A tyrosine on the face of a helix is the landmark of this site, offering both a ring to pack against and a hydroxyl to hydrogen-bond with. It belongs to a DUF2934 domain-containing protein from Alphaproteobacteria, and our binder is an antibody Fv. Every structure here is computed, and every gain, loss or tie is a computational estimate, not a measurement.

Target sequence: MSKVIEDAKQALAHLKAGGYSLGAEWEHAHALCQDHEGEQIHDRIHALCHRIEGDIGNAAYWDRRGNQRSPEIPFEEEAALLEAQL

Starting binder: VH: EVKLEESGAELVRPGASVTLSCAASGYTFTDATIHWVKQPPVGGLEWIGTLYPDIDYTAYNQNFKGRATLTADKSSSTAYMELRSLTSEDSAVYYCTRHSHPFRSRGSINGLDYWGQGTSVTVSS VL: DIQMTQSPSSLSASLGGKVTITCQSSQDVGRLLGWYQHKPGKGPRLLIHYTSTRAPDIPSRFSGSGSGRDYSFSISNLEPEDTATYYCLQKTLFPLTFGAGTKLELK

Numbering runs sequentially along each chain and follows no antibody scheme. Binder residues are labelled heavy or light.

The tyrosine is target Y61. At the start, heavy Y52, D54, I55 and F103 gather around it, while the light chain meets target G54 and D55, in a loop, and the helical I56 and G57 just beyond. Each round makes one or more replacements in the reference, meaning the best design so far, and is judged against it.

## Round 1: heavy Y57D

For the heavy Y57D variant, predicted binding to the target deteriorates. Heavy Y57, in CDR-H2, packs against target R64. Aspartate might seem a natural partner for arginine, but the variant has no reliable pose. A short carboxylate may be a poor substitute for the ring's broad surface. We keep the tyrosine.

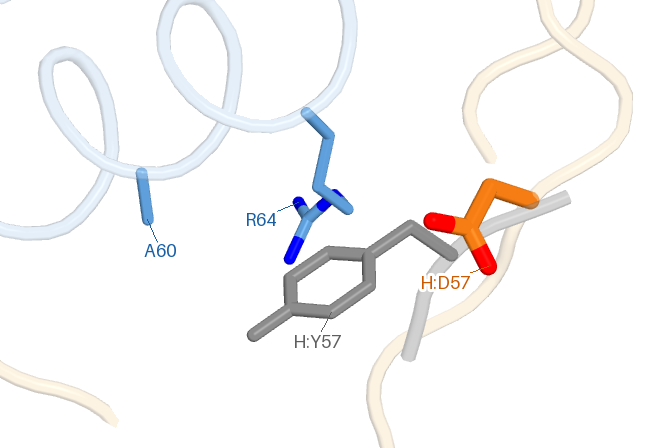
Heavy Y57D near target A60 and R64, with the old side chain gray, the new one orange and target residues blue. Throughout, dashed lines are the polar contacts of just the one model drawn; the text follows the consensus of the predictions, so the two can differ.

## Round 2: light K91R

Provided light K91R is present, the binder's hold is expected to loosen. Light K91, in CDR-L3, forms a salt bridge with target D55. Arginine preserves the charge, yet the model cannot place this variant with confidence, and the contacts do not say why. Lysine stays.

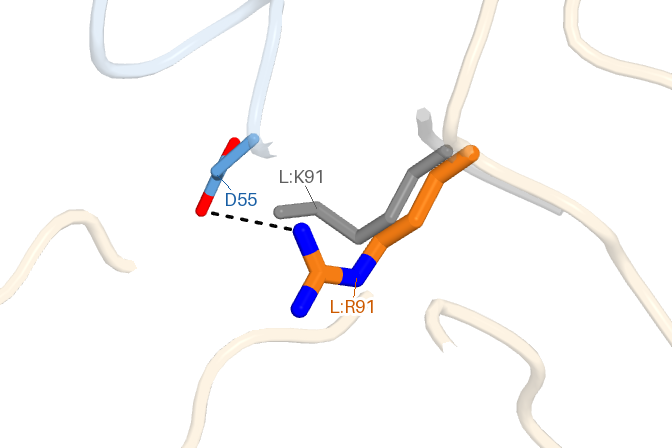
Light K91R beside target D55.

## Round 3: heavy R106E + light T92K

The computed effect of heavy R106E + light T92K on binding is unfavorable. Heavy R106, in CDR-H3, makes a salt bridge with target D35, packs on target A31 and Q34, and hydrogen-bonds to the A31 backbone. Light T92, in CDR-L3, hydrogen-bonds to the backbone of target G54.

No dependable pose emerges. Charge reversal beside an aspartate and loss of the threonine hydroxyl are both plausible causes, and we cannot separate them. Neither replacement is kept.

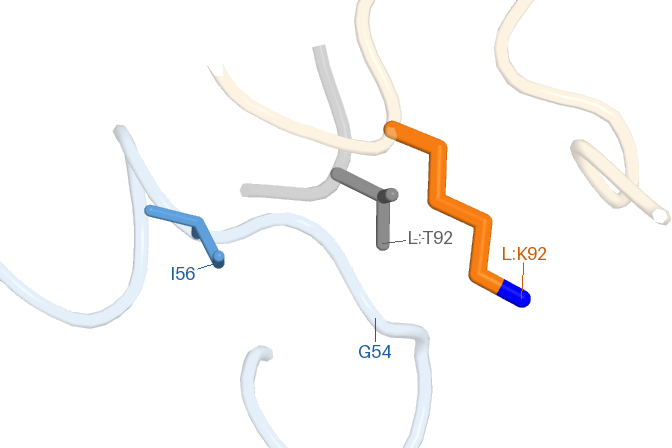
Light T92K beside target G54 and I56.

## Round 4: heavy Y57R + heavy N110D

From what the model says, heavy Y57R + heavy N110D likely diminishes binding. The first replacement puts a positive charge where tyrosine meets target R64. The second puts a negative charge where the CDR-H3 asparagine hydrogen-bonds to target D55. Either could cause repulsion, but the pose is too uncertain to tell. The reference stands.

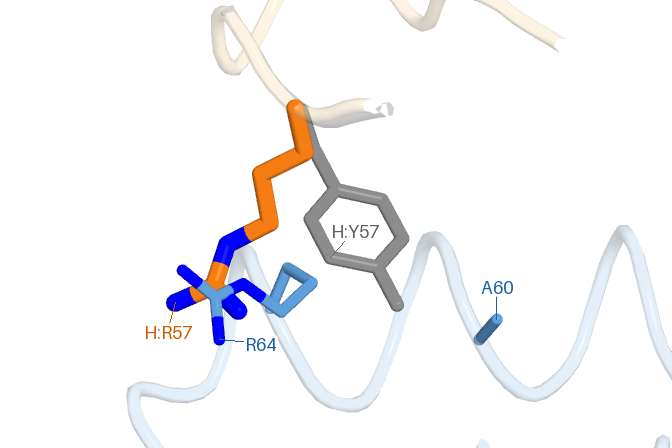
Heavy Y57R near target A60 and R64, with the variant laid onto the earlier design's pose.

## Round 5: light L32Y

With light L32Y, binding probably deteriorates, according to the prediction. Light L32, in CDR-L1, rests against target G54 and D55, and the tyrosine variant finds no convincing placement. Glycine lets a partner come very close to the backbone, so a rigid ring may be too bulky here. Leucine is retained.

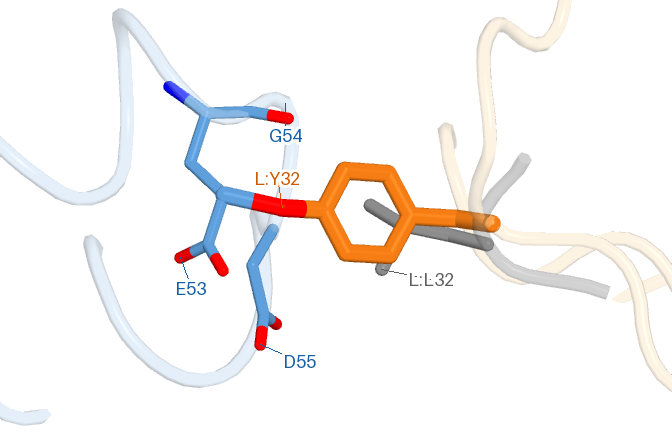
Light L32Y beside target E53, G54 and D55.

## Round 6: heavy R104W + light T92S

Once heavy R104W + light T92S is in place, the predicted hold loosens. Heavy R104, in CDR-H3, sits close to the like charge of target R65, so removing its charge looks attractive. Serine, meanwhile, keeps the hydroxyl of light T92, the residue that bonds to the target G54 backbone. Still, the pair gives no trustworthy pose. We cannot assign the loss to either replacement, and both are dropped.

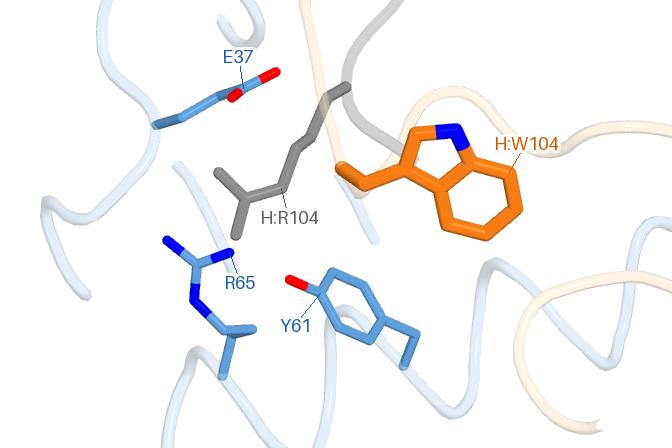
Heavy R104W near target E37, Y61 and R65.

## Round 7: heavy Y57V + light K91G

Heavy Y57V + light K91G has an unfavorable modelled effect on binding. Valine offers target R64 less surface than tyrosine does, while glycine removes the salt bridge to target D55 and makes the backbone more flexible. With two changes and an unresolved pose, the cause stays open. The reference is unchanged.

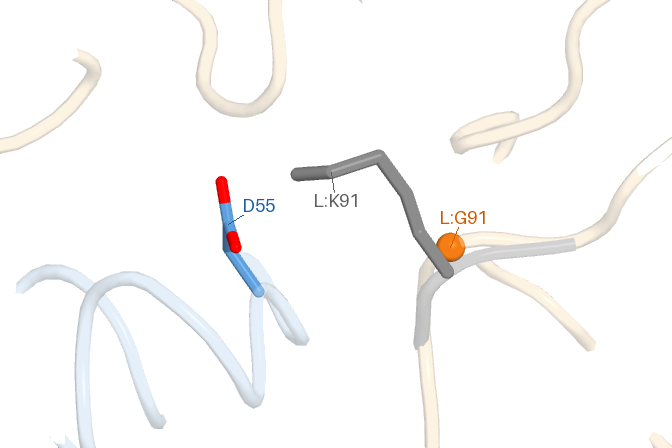
Light K91G beside target D55, with the variant laid onto the earlier design's pose.

## Round 8: heavy Y57W + heavy R104W

The model suggests that heavy Y57W + heavy R104W weakens binding. Tryptophan keeps an aromatic ring at the position facing target R64, and again removes the positive charge near target R65. Such rings often stack well on arginine, but no credible complex results here. Neither replacement is isolated, and neither goes forward.

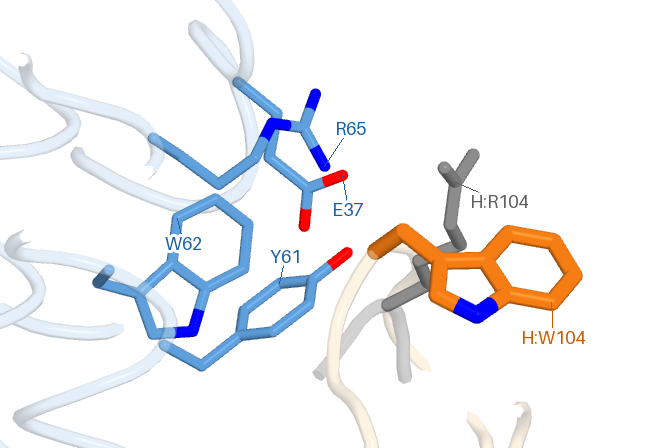
Heavy R104W near target E37, Y61, W62 and R65.

## Round 9: light F94W

For the light F94W variant, predicted binding improves. This CDR-L3 residue packs against target I56 and G57 both before and after. Since the partners are the same, the inference is that the larger ring covers the isoleucine and the exposed backbone at the glycine more fully. Light W94 enters the reference.

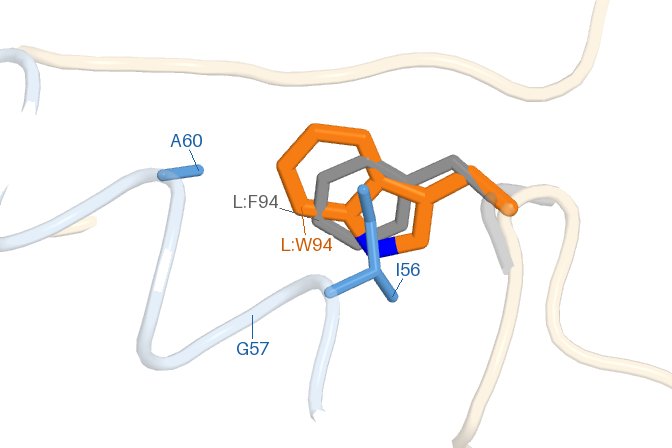
Light F94W beside target I56, G57 and A60.

## Round 10: light L32I

Provided light L32I is present, the hold is expected to tighten. Isoleucine keeps leucine's contacts with target G54 and D55 and also reaches target E53. Nearby, light K91 gains a backbone-to-backbone hydrogen bond with target I56. The two side chains are isomers, so shape is the likely explanation: branching nearer the backbone may seat the loop better. We carry light I32 forward.

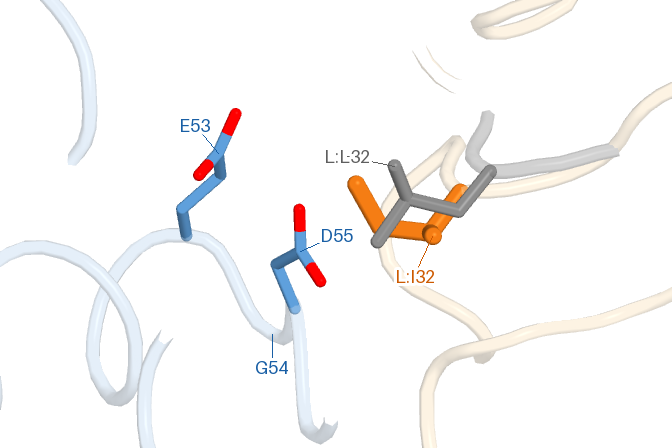
Light L32I beside target E53, G54 and D55.

## Round 11: heavy H101P

The predicted effect of heavy H101P on binding is unfavorable. In the current reference this CDR-H3 histidine packs on target Y61, whereas proline only grazes target N58. Heavy D54 gains a salt bridge with target R65 and heavy Y57 gains packing on target A60, but these apparently do not compensate. Proline lacks the imidazole ring and constrains the loop, and either could matter. Histidine stays.

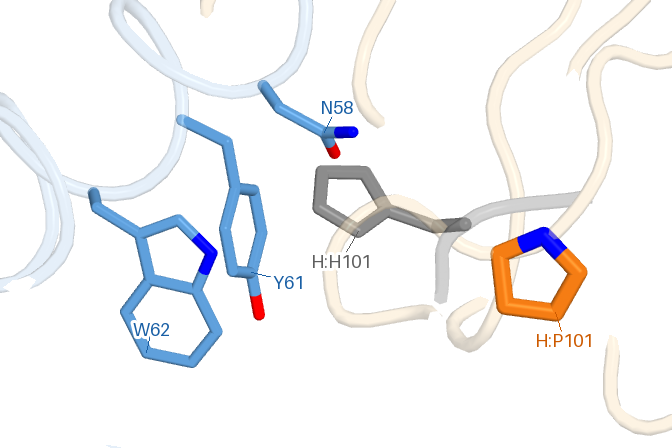
Heavy H101P near target N58, Y61 and W62.

## Round 12: heavy I55W

From what the model says, heavy I55W likely diminishes binding by a large margin. Heavy I55, in CDR-H2, nestles against target Y61, R64 and R65 along the helix. With tryptophan, the model no longer settles on a pose. A position already so well surrounded probably has no room for a double ring, and isoleucine remains.

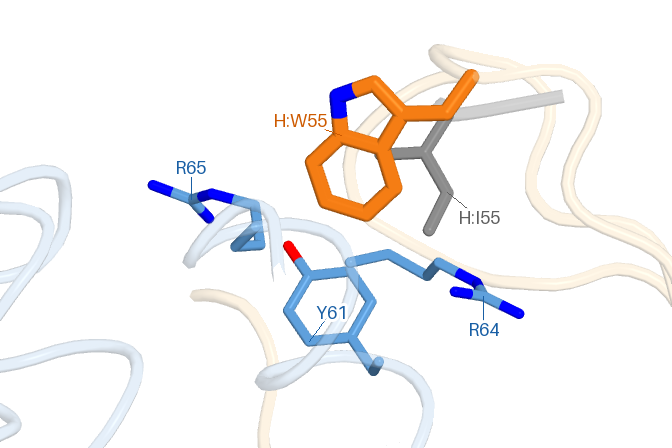
Heavy I55W beside target Y61, R64 and R65.

## Round 13: light I32T

For the light I32T variant, computed binding improves greatly. Threonine preserves the packing on target E53, G54 and D55 and adds a hydrogen bond to the G54 backbone. Light R31 also comes to rest on target L22, and light T92 on target G54.

Threonine branches where isoleucine does, but it is smaller and carries a hydroxyl. That seems to suit a polar loop with accessible backbone, and it agrees with the poorer result for tyrosine. Light T32 joins the reference.

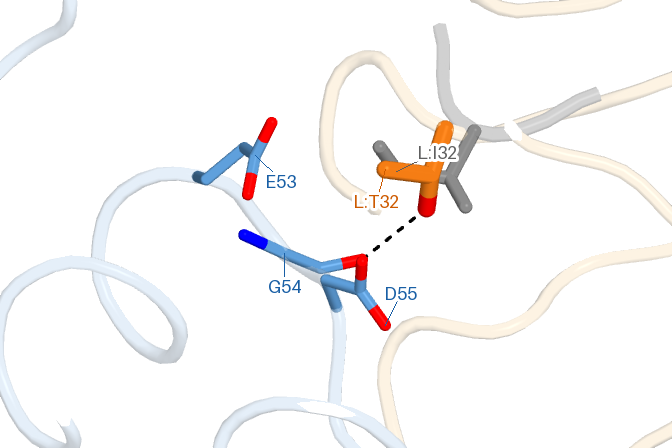
Light I32T beside target E53, G54 and D55.

## Round 14: light K91F

With light K91F present, the predicted hold stays about the same. By now light K91 has lost its initial salt bridge and engages target I56 backbone to backbone. Phenylalanine preserves that bond and packs on target D55.

Elsewhere, heavy H101 gains packing on target G57, heavy F103 on target N58 and light R31 on target E53, while light Y50 loses its packing on E53. The positive charge appears dispensable in this reference, but the added contacts bring no clear benefit, so lysine stays.

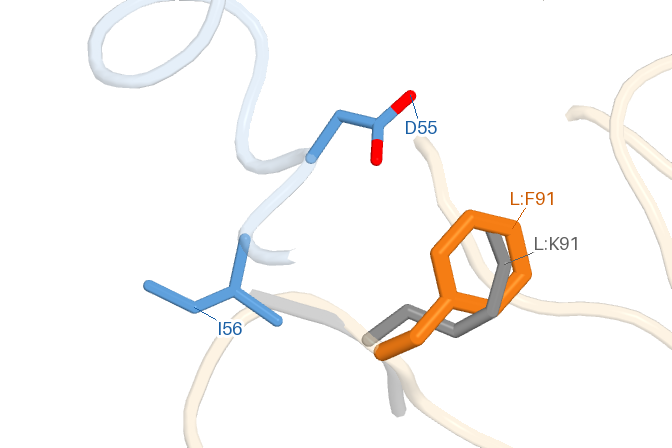
Light K91F beside target D55 and I56.

## Round 15: light L96D

Light L96D has a strongly unfavorable predicted effect on binding. This CDR-L3 leucine only brushes target I56, yet the aspartate variant cannot be placed reliably. So faint a contact does not explain the loss. Perhaps the leucine supports the surrounding loops, where a partly buried charge would be costly. We retain it.

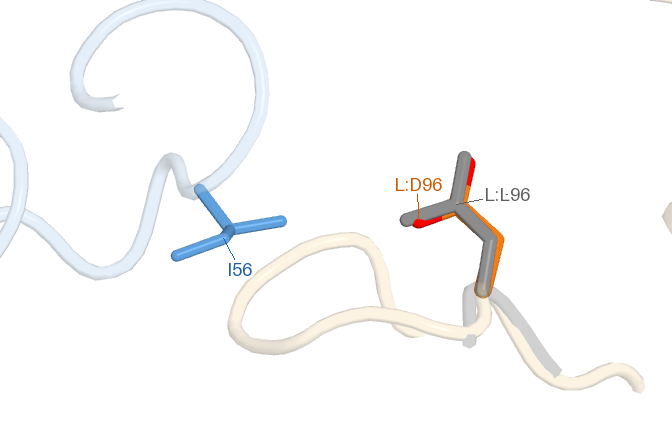
Light L96D near target I56, with the variant laid onto the earlier design's pose.

## Round 16: heavy P102Y + heavy F103H

The model indicates that heavy P102Y + heavy F103H likely enhances binding. Both sit in CDR-H3. Heavy P102 packs on target Y61 and W62, and tyrosine keeps the Y61 contact while hydrogen-bonding to W62 through its own backbone. Heavy F103 by now only skims target E37, and histidine lightly touches target Q34, E37, Y61 and W62.

Light R31 gains packing and a salt bridge with target E53, as light Y50 loses its packing there. Removing proline frees a backbone NH and may let the loop settle better, but neither replacement is tested alone. Both go forward.

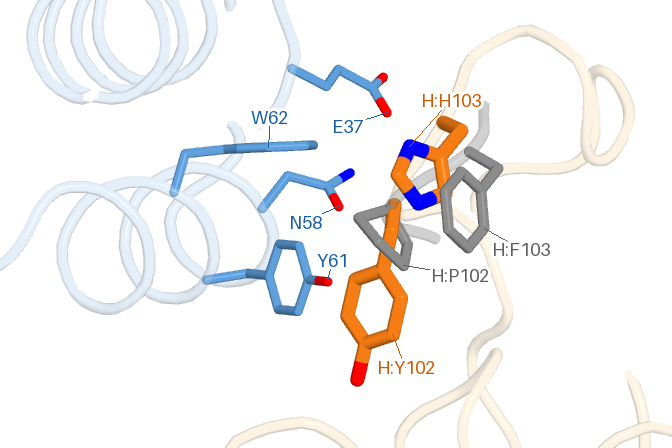
Heavy P102Y + heavy F103H near target E37, N58, Y61 and W62.

## Round 17: light T92S

For the light T92S variant, predicted binding deteriorates sharply. Threonine packs on target G54 and hydrogen-bonds to its backbone, while serine makes only glancing contact with target G54 and I56. The losses spread: light T32 gives up its bond to target G54, light R31 its backbone bond to target E53, and heavy D54 its packing on target Y61.

The missing methyl group probably helps fill the space and orient the hydroxyl. This replacement could also have contributed to the result of round 6. Threonine stays.

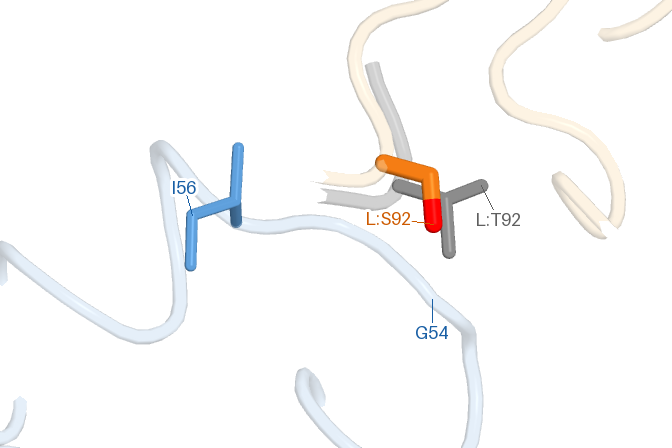
Light T92S beside target G54 and I56.

## Round 18: heavy N110Y + light T32W

Provided heavy N110Y + light T32W is present, the hold is expected to loosen greatly. Heavy N110 hydrogen-bonds to target D55, and light T32 packs on target E53 and D55 while bonding to the G54 backbone. Large rings replace both small polar residues, and no well-defined complex remains. Crowding is plausible, as in round 5, though we cannot apportion it. Neither replacement is kept.

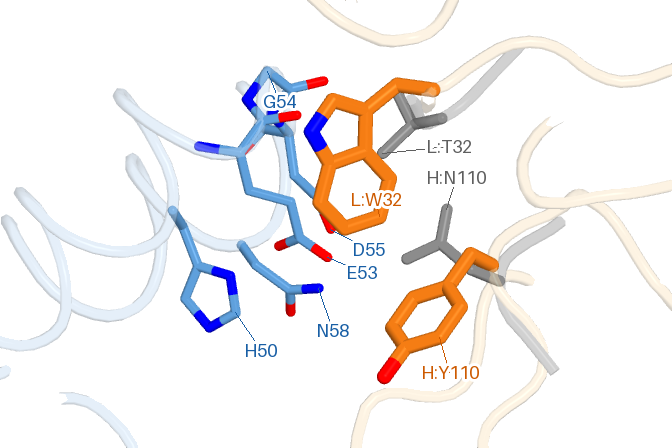
Light T32W + heavy N110Y near target H50, E53, G54, D55 and N58, with the variant laid onto the earlier design's pose.

## The resulting design

The best design overall is the reference from round 16, which differs from the start by heavy P102Y + heavy F103H + light L32T + light F94W. It is predicted to bind far better than the starting antibody, and its interface is modelled with confidence.

Final binder: VH: EVKLEESGAELVRPGASVTLSCAASGYTFTDATIHWVKQPPVGGLEWIGTLYPDIDYTAYNQNFKGRATLTADKSSSTAYMELRSLTSEDSAVYYCTRHSHYHRSRGSINGLDYWGQGTSVTVSS VL: DIQMTQSPSSLSASLGGKVTITCQSSQDVGRTLGWYQHKPGKGPRLLIHYTSTRAPDIPSRFSGSGSGRDYSFSISNLEPEDTATYYCLQKTLWPLTFGAGTKLELK

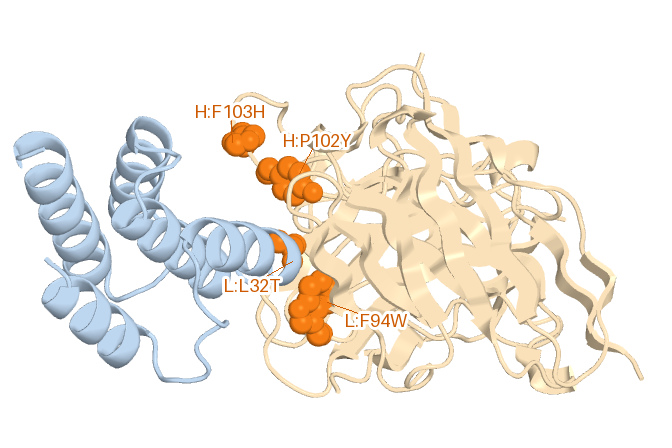
The whole final complex, with the target pale blue, the binder pale orange and side chains that differ from the start as orange spheres.

## What this target wants

Along target E53 to D55, the predictions favor small polar side chains that reach the backbone. Threonines at light 32 and 92 hydrogen-bond to target G54, and heavy N110 bonds to target D55. Light R31 and Y50 supply a salt bridge and a hydrogen bond to target E53. Next door, target I56 and G57 favor a broad ring at light 94, while light 91 contributes through its backbone and accepts lysine or phenylalanine.

Around target Y61, the favored design packs heavy Y52, D54, I55 and Y102 against the ring, with D54 also hydrogen-bonding to it. Heavy H101 adds hydrogen bonds to target N58, and heavy Y102 earns its place only in company with H103.

The predictions argue against bulky rings at light 32 and heavy 55, aspartate at light 96 or heavy 57, and proline at heavy 101. They also disfavor arginine at light 91 and serine at light 92, so even a conservative replacement needs checking at this site.